Designing a minibinder against a PUA-like protein

Target, a PUA-like protein: MKQLGFVSELIPLVLSGEKTITWRRQPYDFDILPGDVLEFVESVTRKPFARAKIVSVNNTTFGGMRHEDKEGHEKFVSEEEMYRTYSGYFGYSVTGSSLVKVIKFKLI

Starting binder: SKEELIAKFKRMFAEYKALYKAGKLTVEDAKELRALYARVFSEATEEELEEAMADLGGEQLDDLLFQH

Predicted complex (target, then binder):
Amino acid sequence: MKQLGFVSELIPLVLSGEKTITWRRQPYDFDILPGDVLEFVESVTRKPFARAKIVSVNNTTFGGMRHEDKEGHEKFVSEEEMYRTYSGYFGYSVTGSSLVKVIKFKLI
Amino acid sequence: SKEELIAKFKRMFAEYKALYKAGKLTVEDAKELRALYARVFSEATEEELEEAMADLGGEQLDDLLFQH
């Protein structure tokens, strides 16, 4: 079963249903496709905490994300803060042209 | 100093990456590494950060720093 990691601080948001979208870098280590069932794990310990069905995958750019790609994701006060945050997360400079994989999921 | 901060991050990352691969890294260790990374990210120039990350050989960064 494919596994998707989340930092421990986000697990309560995933379990409550507040977080239903995650943004990952492209390329990603393996294919994630609509209809896949993934095991959600804590990113460090790899301990399972949930299973989820992938509802949709939108491979786009940060500037190309639509409202629906951000609905269910943590919010940012500005695009500058978003780019700065994801530059730190991805480990390289993120701009509007940078690739992003938008994954929408539903716990099962 | 900035140079000392970057050197500390590179050393700590290498140690913690080895612990992660061995299944021995704790969530608390990862929080410490992410906090140090955030300081480096805020203080280093883009060029300095890219050089540091290249030196680390960084395929494991997503697992330790970035799964959001």
């Amino acid at each position: 079963m494919k596994q998707l990691g989340f930092v421990s601080e986000l697990i309560p948001l995933v379990l409550s249903g507040e977080k239903t979208i995650t943004w990952r870098r492209q390329p990603y280590d393996f294919d994630i496709l609509p209809g896949d069932v993934l095991e959600f794990v804590e990113s460090v310990t790899r301990k399972p905490f949930a299973r989820a069905k992938i509802v949709s995958v939108n491979n786009t750019t940060f500037g190309g994300m639509r409202h629906e790609d951000k609905e269910g994701h943590e919010k940012f006060v500005s695009e500058e803060e978003m780019y700065r945050t994801y530059s730190g997360y991805f480990g390289y400079s993120v701009t509007g042209s940078s690739l992003v994989k938008v994954i929408k999921f539903k716990l099962i | 100093s900035k140079e000392e901060l970057i050197a500390k991050f590179k050393r700590m990352f290498a140690e913690y990456k080895a612990l992660y691969k061995a299944g021995k890294l704790t969530v608390e260790d990862a929080k410490e590494l992410r906090a140090l990374y955030a300081r480096v990210f805020s203080e280093a120039t883009e060029e300095e950060l890219e050089e540091a990350m290249a030196d680390l050989g960084g395929e494991q960064l997503d697992d330790l720093l970035f799964q959001h």

Nothing here rests on measurement: all structures and outcomes are computed predictions.

How does F41L/Q67D, in the binder's helix 2 and C-terminal loop, compare with the starting design?

Prediction: Computed binding is about the same, so the starting design remains the template, the best design so far. Binder F41 lies against target S87 and G88, whereas L41 meets R84 and T85. Binder D67 keeps the backbone hydrogen bond to target V7 and adds a salt bridge to R24 and a hydrogen bond to S43, without a net gain for the pair.

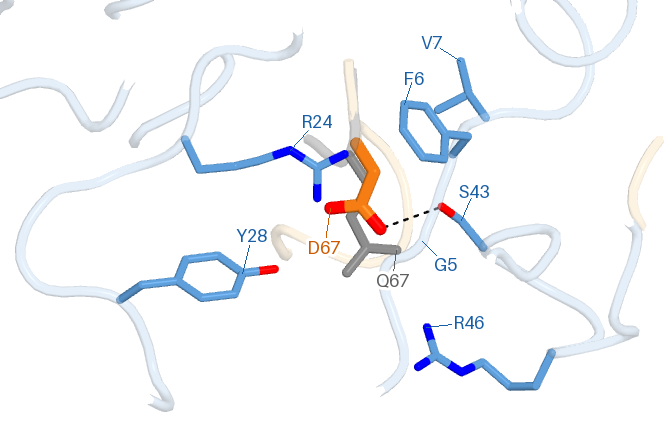
Q67D near target G5, V7, R24 and S43, with the old side chain gray, the new one orange and target residues blue. Here and below, any dashes link polar atoms that lie close in one sampled model; only those that persist from model to model count as bonds in the text.

What does E46V do in helix 3?

Prediction: It is tolerated in silico, but is not kept. Valine cannot make the glutamate's hydrogen bond to target S93, though it still touches that residue, so the bond appears dispensable.

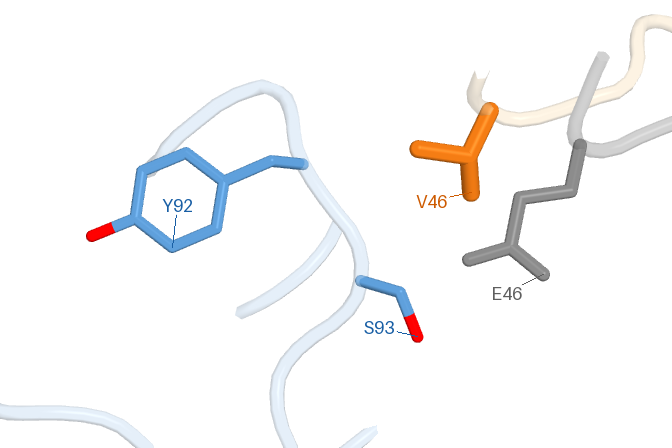
E46V beside target Y92 and S93.

What happens with F41M in helix 2?

Prediction: Predicted binding is essentially unchanged, and the template stays. The ring's contacts with target S87 and G88 give way to a hydrogen bond from the M41 backbone to target R84, perhaps an even trade.

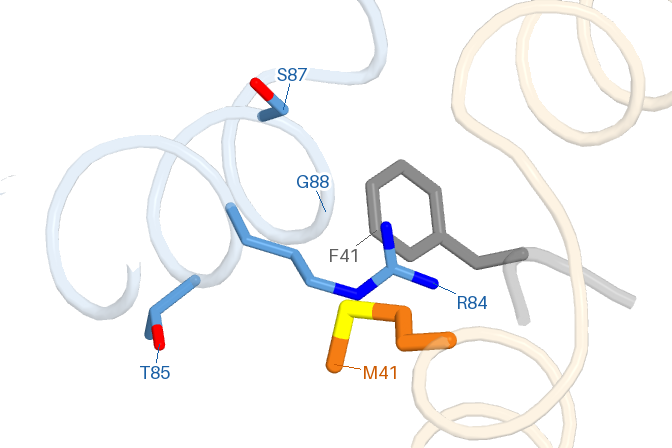
F41M with target R84, T85, S87 and G88.

How does M53R/D62Q, in helices 3 and 4, fare?

Prediction: Computed binding goes up, and this variant becomes the template. Binder M53 has no lasting target contact, but the longer arginine reaches target S87 and G91. Binder Q62 gives up the aspartate's salt bridge to target R25 and only grazes G88 through G91. The arginine's reach may help, but neither substitution is tested alone.

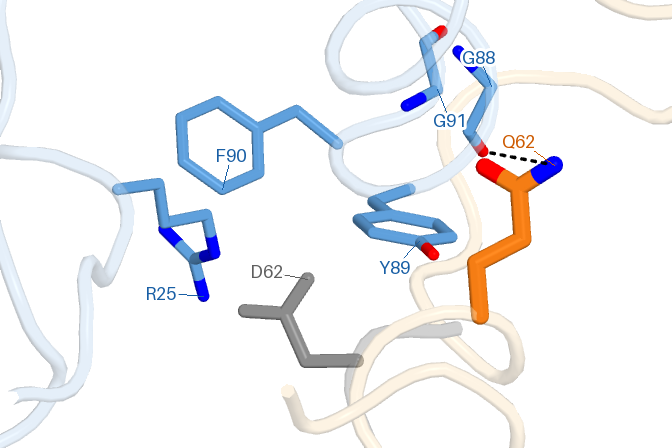
D62Q with target R25 and G88 through G91.

What is the effect of L49V in helix 3?

Prediction: It is computed to be unfavorable and is dropped. Leucine rests against target R84, while valine, a carbon shorter, apparently cannot reach it. Binder R53 also loses contact with target S87.

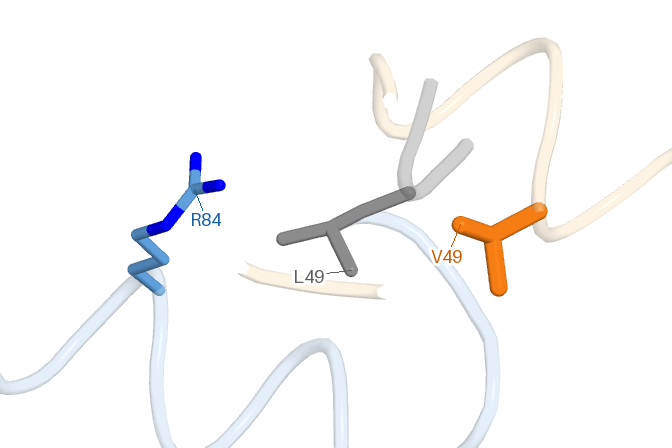
L49V near target R84.

What about K31I/H68Q, in helix 2 and at the C-terminus?

Prediction: This variant underperforms badly in silico and is discarded. In the template, K31 touches target E9, and H68 nestles against target V7, L10 and Y89 while its backbone hydrogen bonds to K19 and T22. The variant cannot be placed reliably on the target, so its contacts are unknown, and either substitution could be responsible.

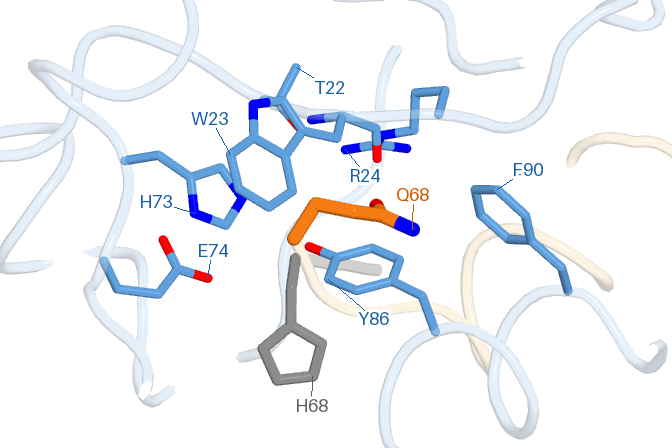
H68Q with target T22, W23, R24, Y86 and F90.

How does R34K in helix 2 compare?

Prediction: Predicted binding is reduced, so R34 stays. Lysine preserves the salt bridge to target E9 but loses the contact with V7. Positive charge alone seems insufficient, perhaps because arginine's broad, flat end also supplies contact surface.

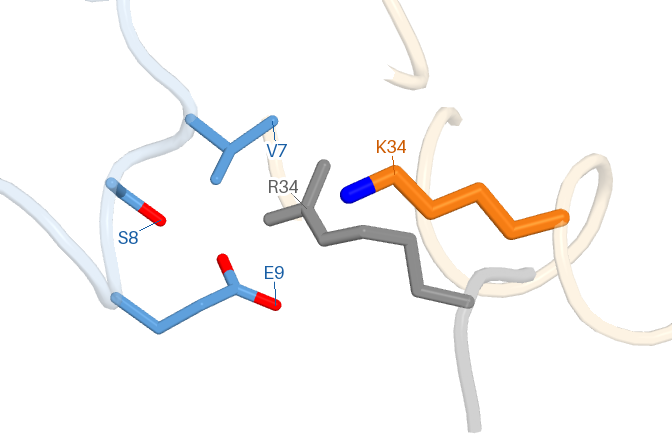
R34K beside target V7, S8 and E9.

What follows from F66P in the C-terminal loop?

Prediction: Computed binding goes down sharply, and F66 is retained. Its ring lies against target Y89, whereas the variant has no trustworthy modelled position. Proline removes the aromatic surface and restricts the backbone, and either change could unsettle the loop.

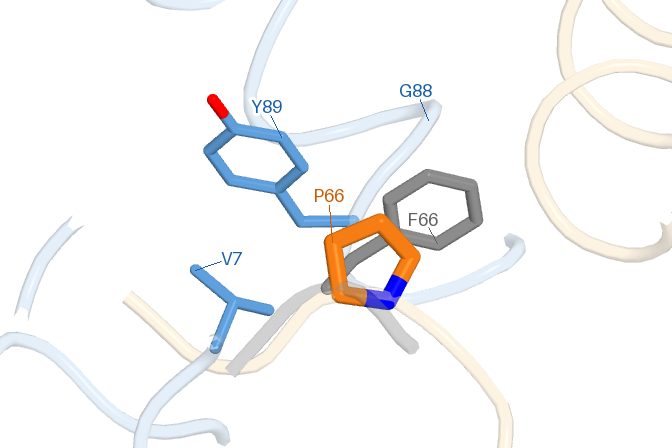
F66P with target V7, G88 and Y89.

What does E46V/L64A, in helices 3 and 4, do?

Prediction: The pair outperforms the template in silico and replaces it. Binder position 46 trades a salt bridge with target R84 for contacts with S87 and Y92. Binder A64 keeps its backbone hydrogen bond to target S43 and, like binder A30, gains contact with target V44. A smaller side chain may allow a closer fit, but E46V alone is neutral on a different template, so L64A cannot take sole credit.

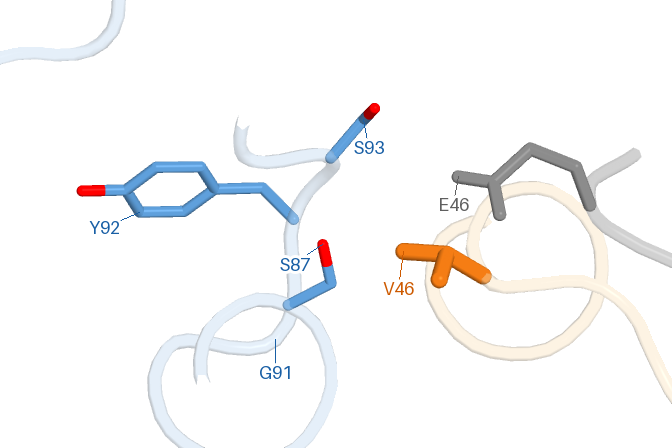
E46V near target S87, G91, Y92 and S93, with the old binder laid onto the new pose.

How does R34L/E47D, in helices 2 and 3, perform?

Prediction: It is predicted to be severely damaging and is rejected. Leucine loses the salt bridge to target E9 and finds no stable contact instead, while binder position 47 only brushes target S93 with either side chain. Given R34K, losing the arginine is the likelier cause, though this pair does not isolate it.

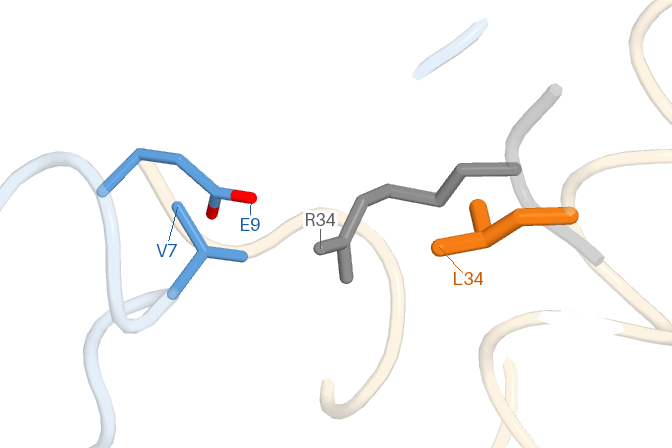
R34L near target V7 and E9.

What happens with F66Y/H68Q in the C-terminal loop?

Prediction: Computed binding goes down, and the template stands. Binder Y66 still meets target Y89. Binder Q68 keeps the backbone hydrogen bonds to target K19 and T22, but loses the histidine's contact with V7 and hydrogen bond to Y89. Both variants containing H68Q fare worse, which suggests that the histidine ring suits this site, although each carries another substitution.

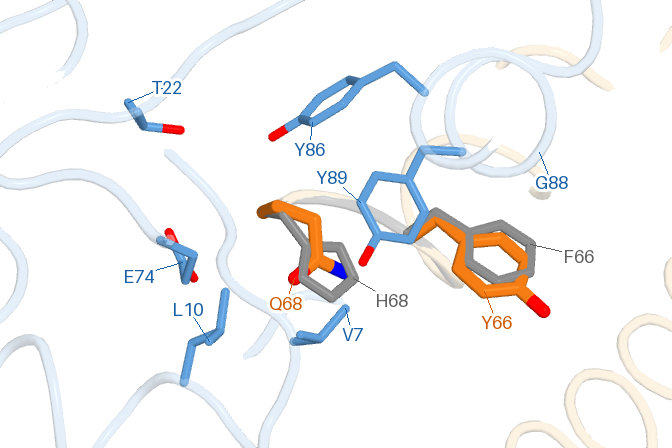
F66Y/H68Q with target V7, L10, T22 and Y89.

And Q67Y, in the same loop?

Prediction: Predicted binding holds roughly level, so Q67 stays. Tyrosine keeps the contacts with target G5, R24 and S43 and adds Y28. Glutamine, aspartate and tyrosine all pair their backbone with that of target V7, which may explain this position's tolerance.

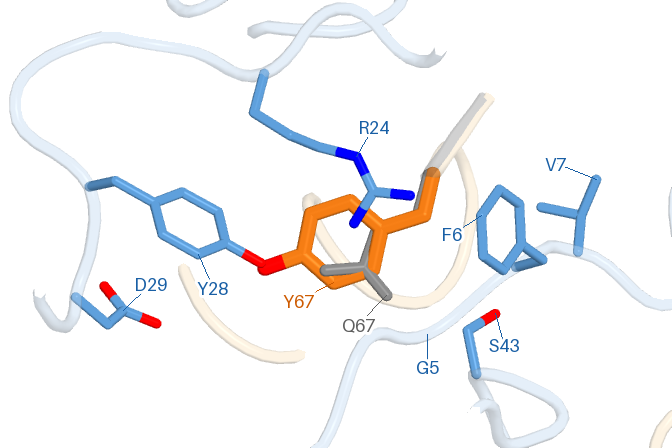
Q67Y among target G5, V7, R24, Y28 and S43.

What is the effect of K8R in helix 1?

Prediction: Predicted binding is greatly improved, making this variant the template. Neither side chain has a steady contact with the target. Elsewhere, binder K31 and R34 gain contacts with target E9 and V7 respectively, binder R53 shifts a hydrogen bond from the backbone of target G91 to that of G88, and binder E59 loses a salt bridge to target R25. These changes do not clearly explain so large a gain.

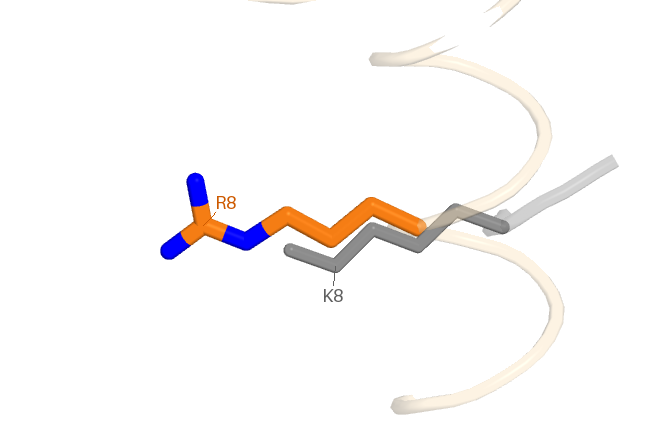
K8R, with no target residue close enough to be drawn.

How does L33V/F41M in helix 2 fare?

Prediction: It is computed to be strongly unfavorable and is set aside. Binder position 33 has no stable target contact either way. M41 only skims target R84 and G88, where F41 sits firmly, and binder R53 loses its hydrogen bonds to the backbone of target G88 and Y89. Since F41M is neutral on the starting design, the cause may be L33V, as valine suits helices less well, or a greater reliance on F41 in this template.

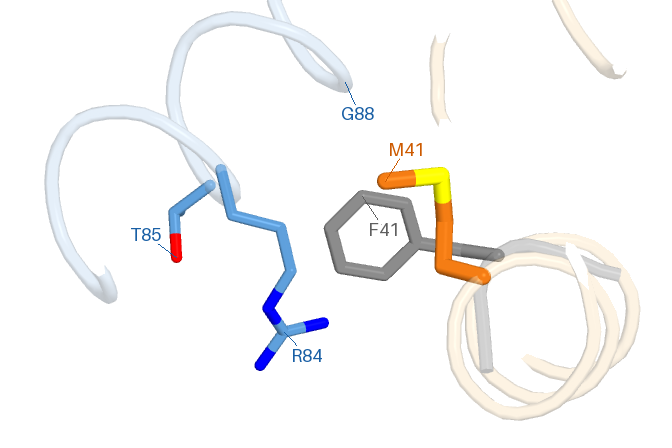
F41M with target R84, T85 and G88.

What about Y16A/D63K, in helices 1 and 4?

Prediction: Computed binding hardly moves, and the pair is not adopted. Binder position 16 makes no steady target contact before or after. Binder D63 forms a salt bridge with target R25 but sits near the like-charged D29, whereas lysine pairs with D29 instead. Either charge apparently finds a partner here.

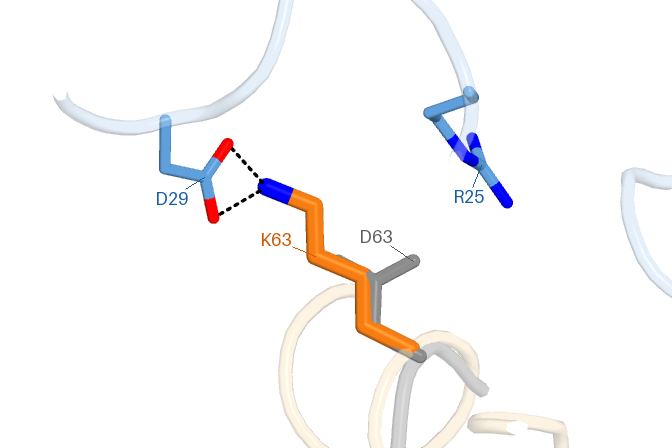
D63K with target R25 and D29.

What does A18E/V27I, in helices 1 and 2, do?

Prediction: It is predicted to be tolerated without benefit, leaving the template as it is. Neither residue at binder position 18 engages the target consistently, and isoleucine touches target S8 and E42 just as the similar valine does.

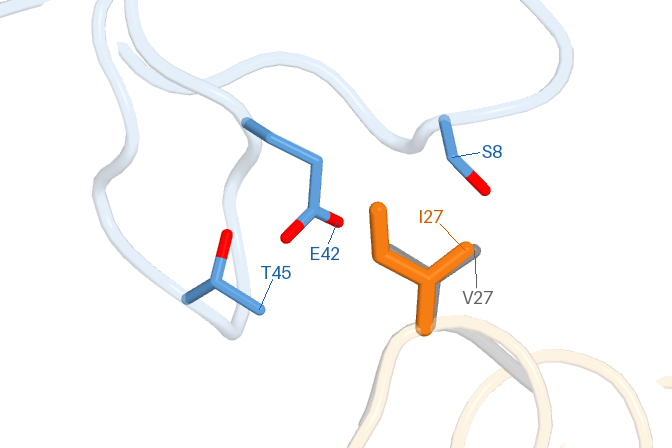
A close-up of V27I beside target S8, E42 and T45.

The best design overall carries K8R/E46V/M53R/D62Q/L64A. It far outperforms the starting design in silico, and its interface is predicted with confidence.

Final binder: SKEELIARFKRMFAEYKALYKAGKLTVEDAKELRALYARVFSEATVEELEEARADLGGEQLQDALFQH

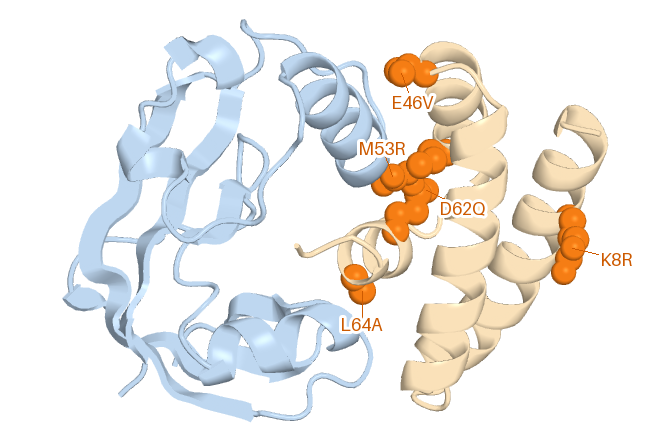
The whole final complex, with the target pale blue, the binder pale orange and side chains that differ from the start as orange spheres.

What does this target want from a binder?

The predictions favor arginine at binder position 34, pairing with target E9 while touching V7, and a C-terminal loop that sets F66 against target Y89 and H68 against target V7, L10 and Y89. That loop's backbone also hydrogen bonds to target V7, K19 and T22. Binder Y20, L25, A30 and A64 give target V44 nonpolar surroundings, while binder Y37 and F41 lay aromatic rings against target G88. Also favored are M53R/D62Q and E46V/L64A, each as a pair, and arginine at binder position 8, for reasons the contacts leave open.

Binder positions 27, 46, 63 and 67 appear to accept the alternatives tried. The predictions argue against replacing binder R34, shortening L49 or putting proline at 66 and, with less certainty about the individual cause, against H68Q and L33V/F41M.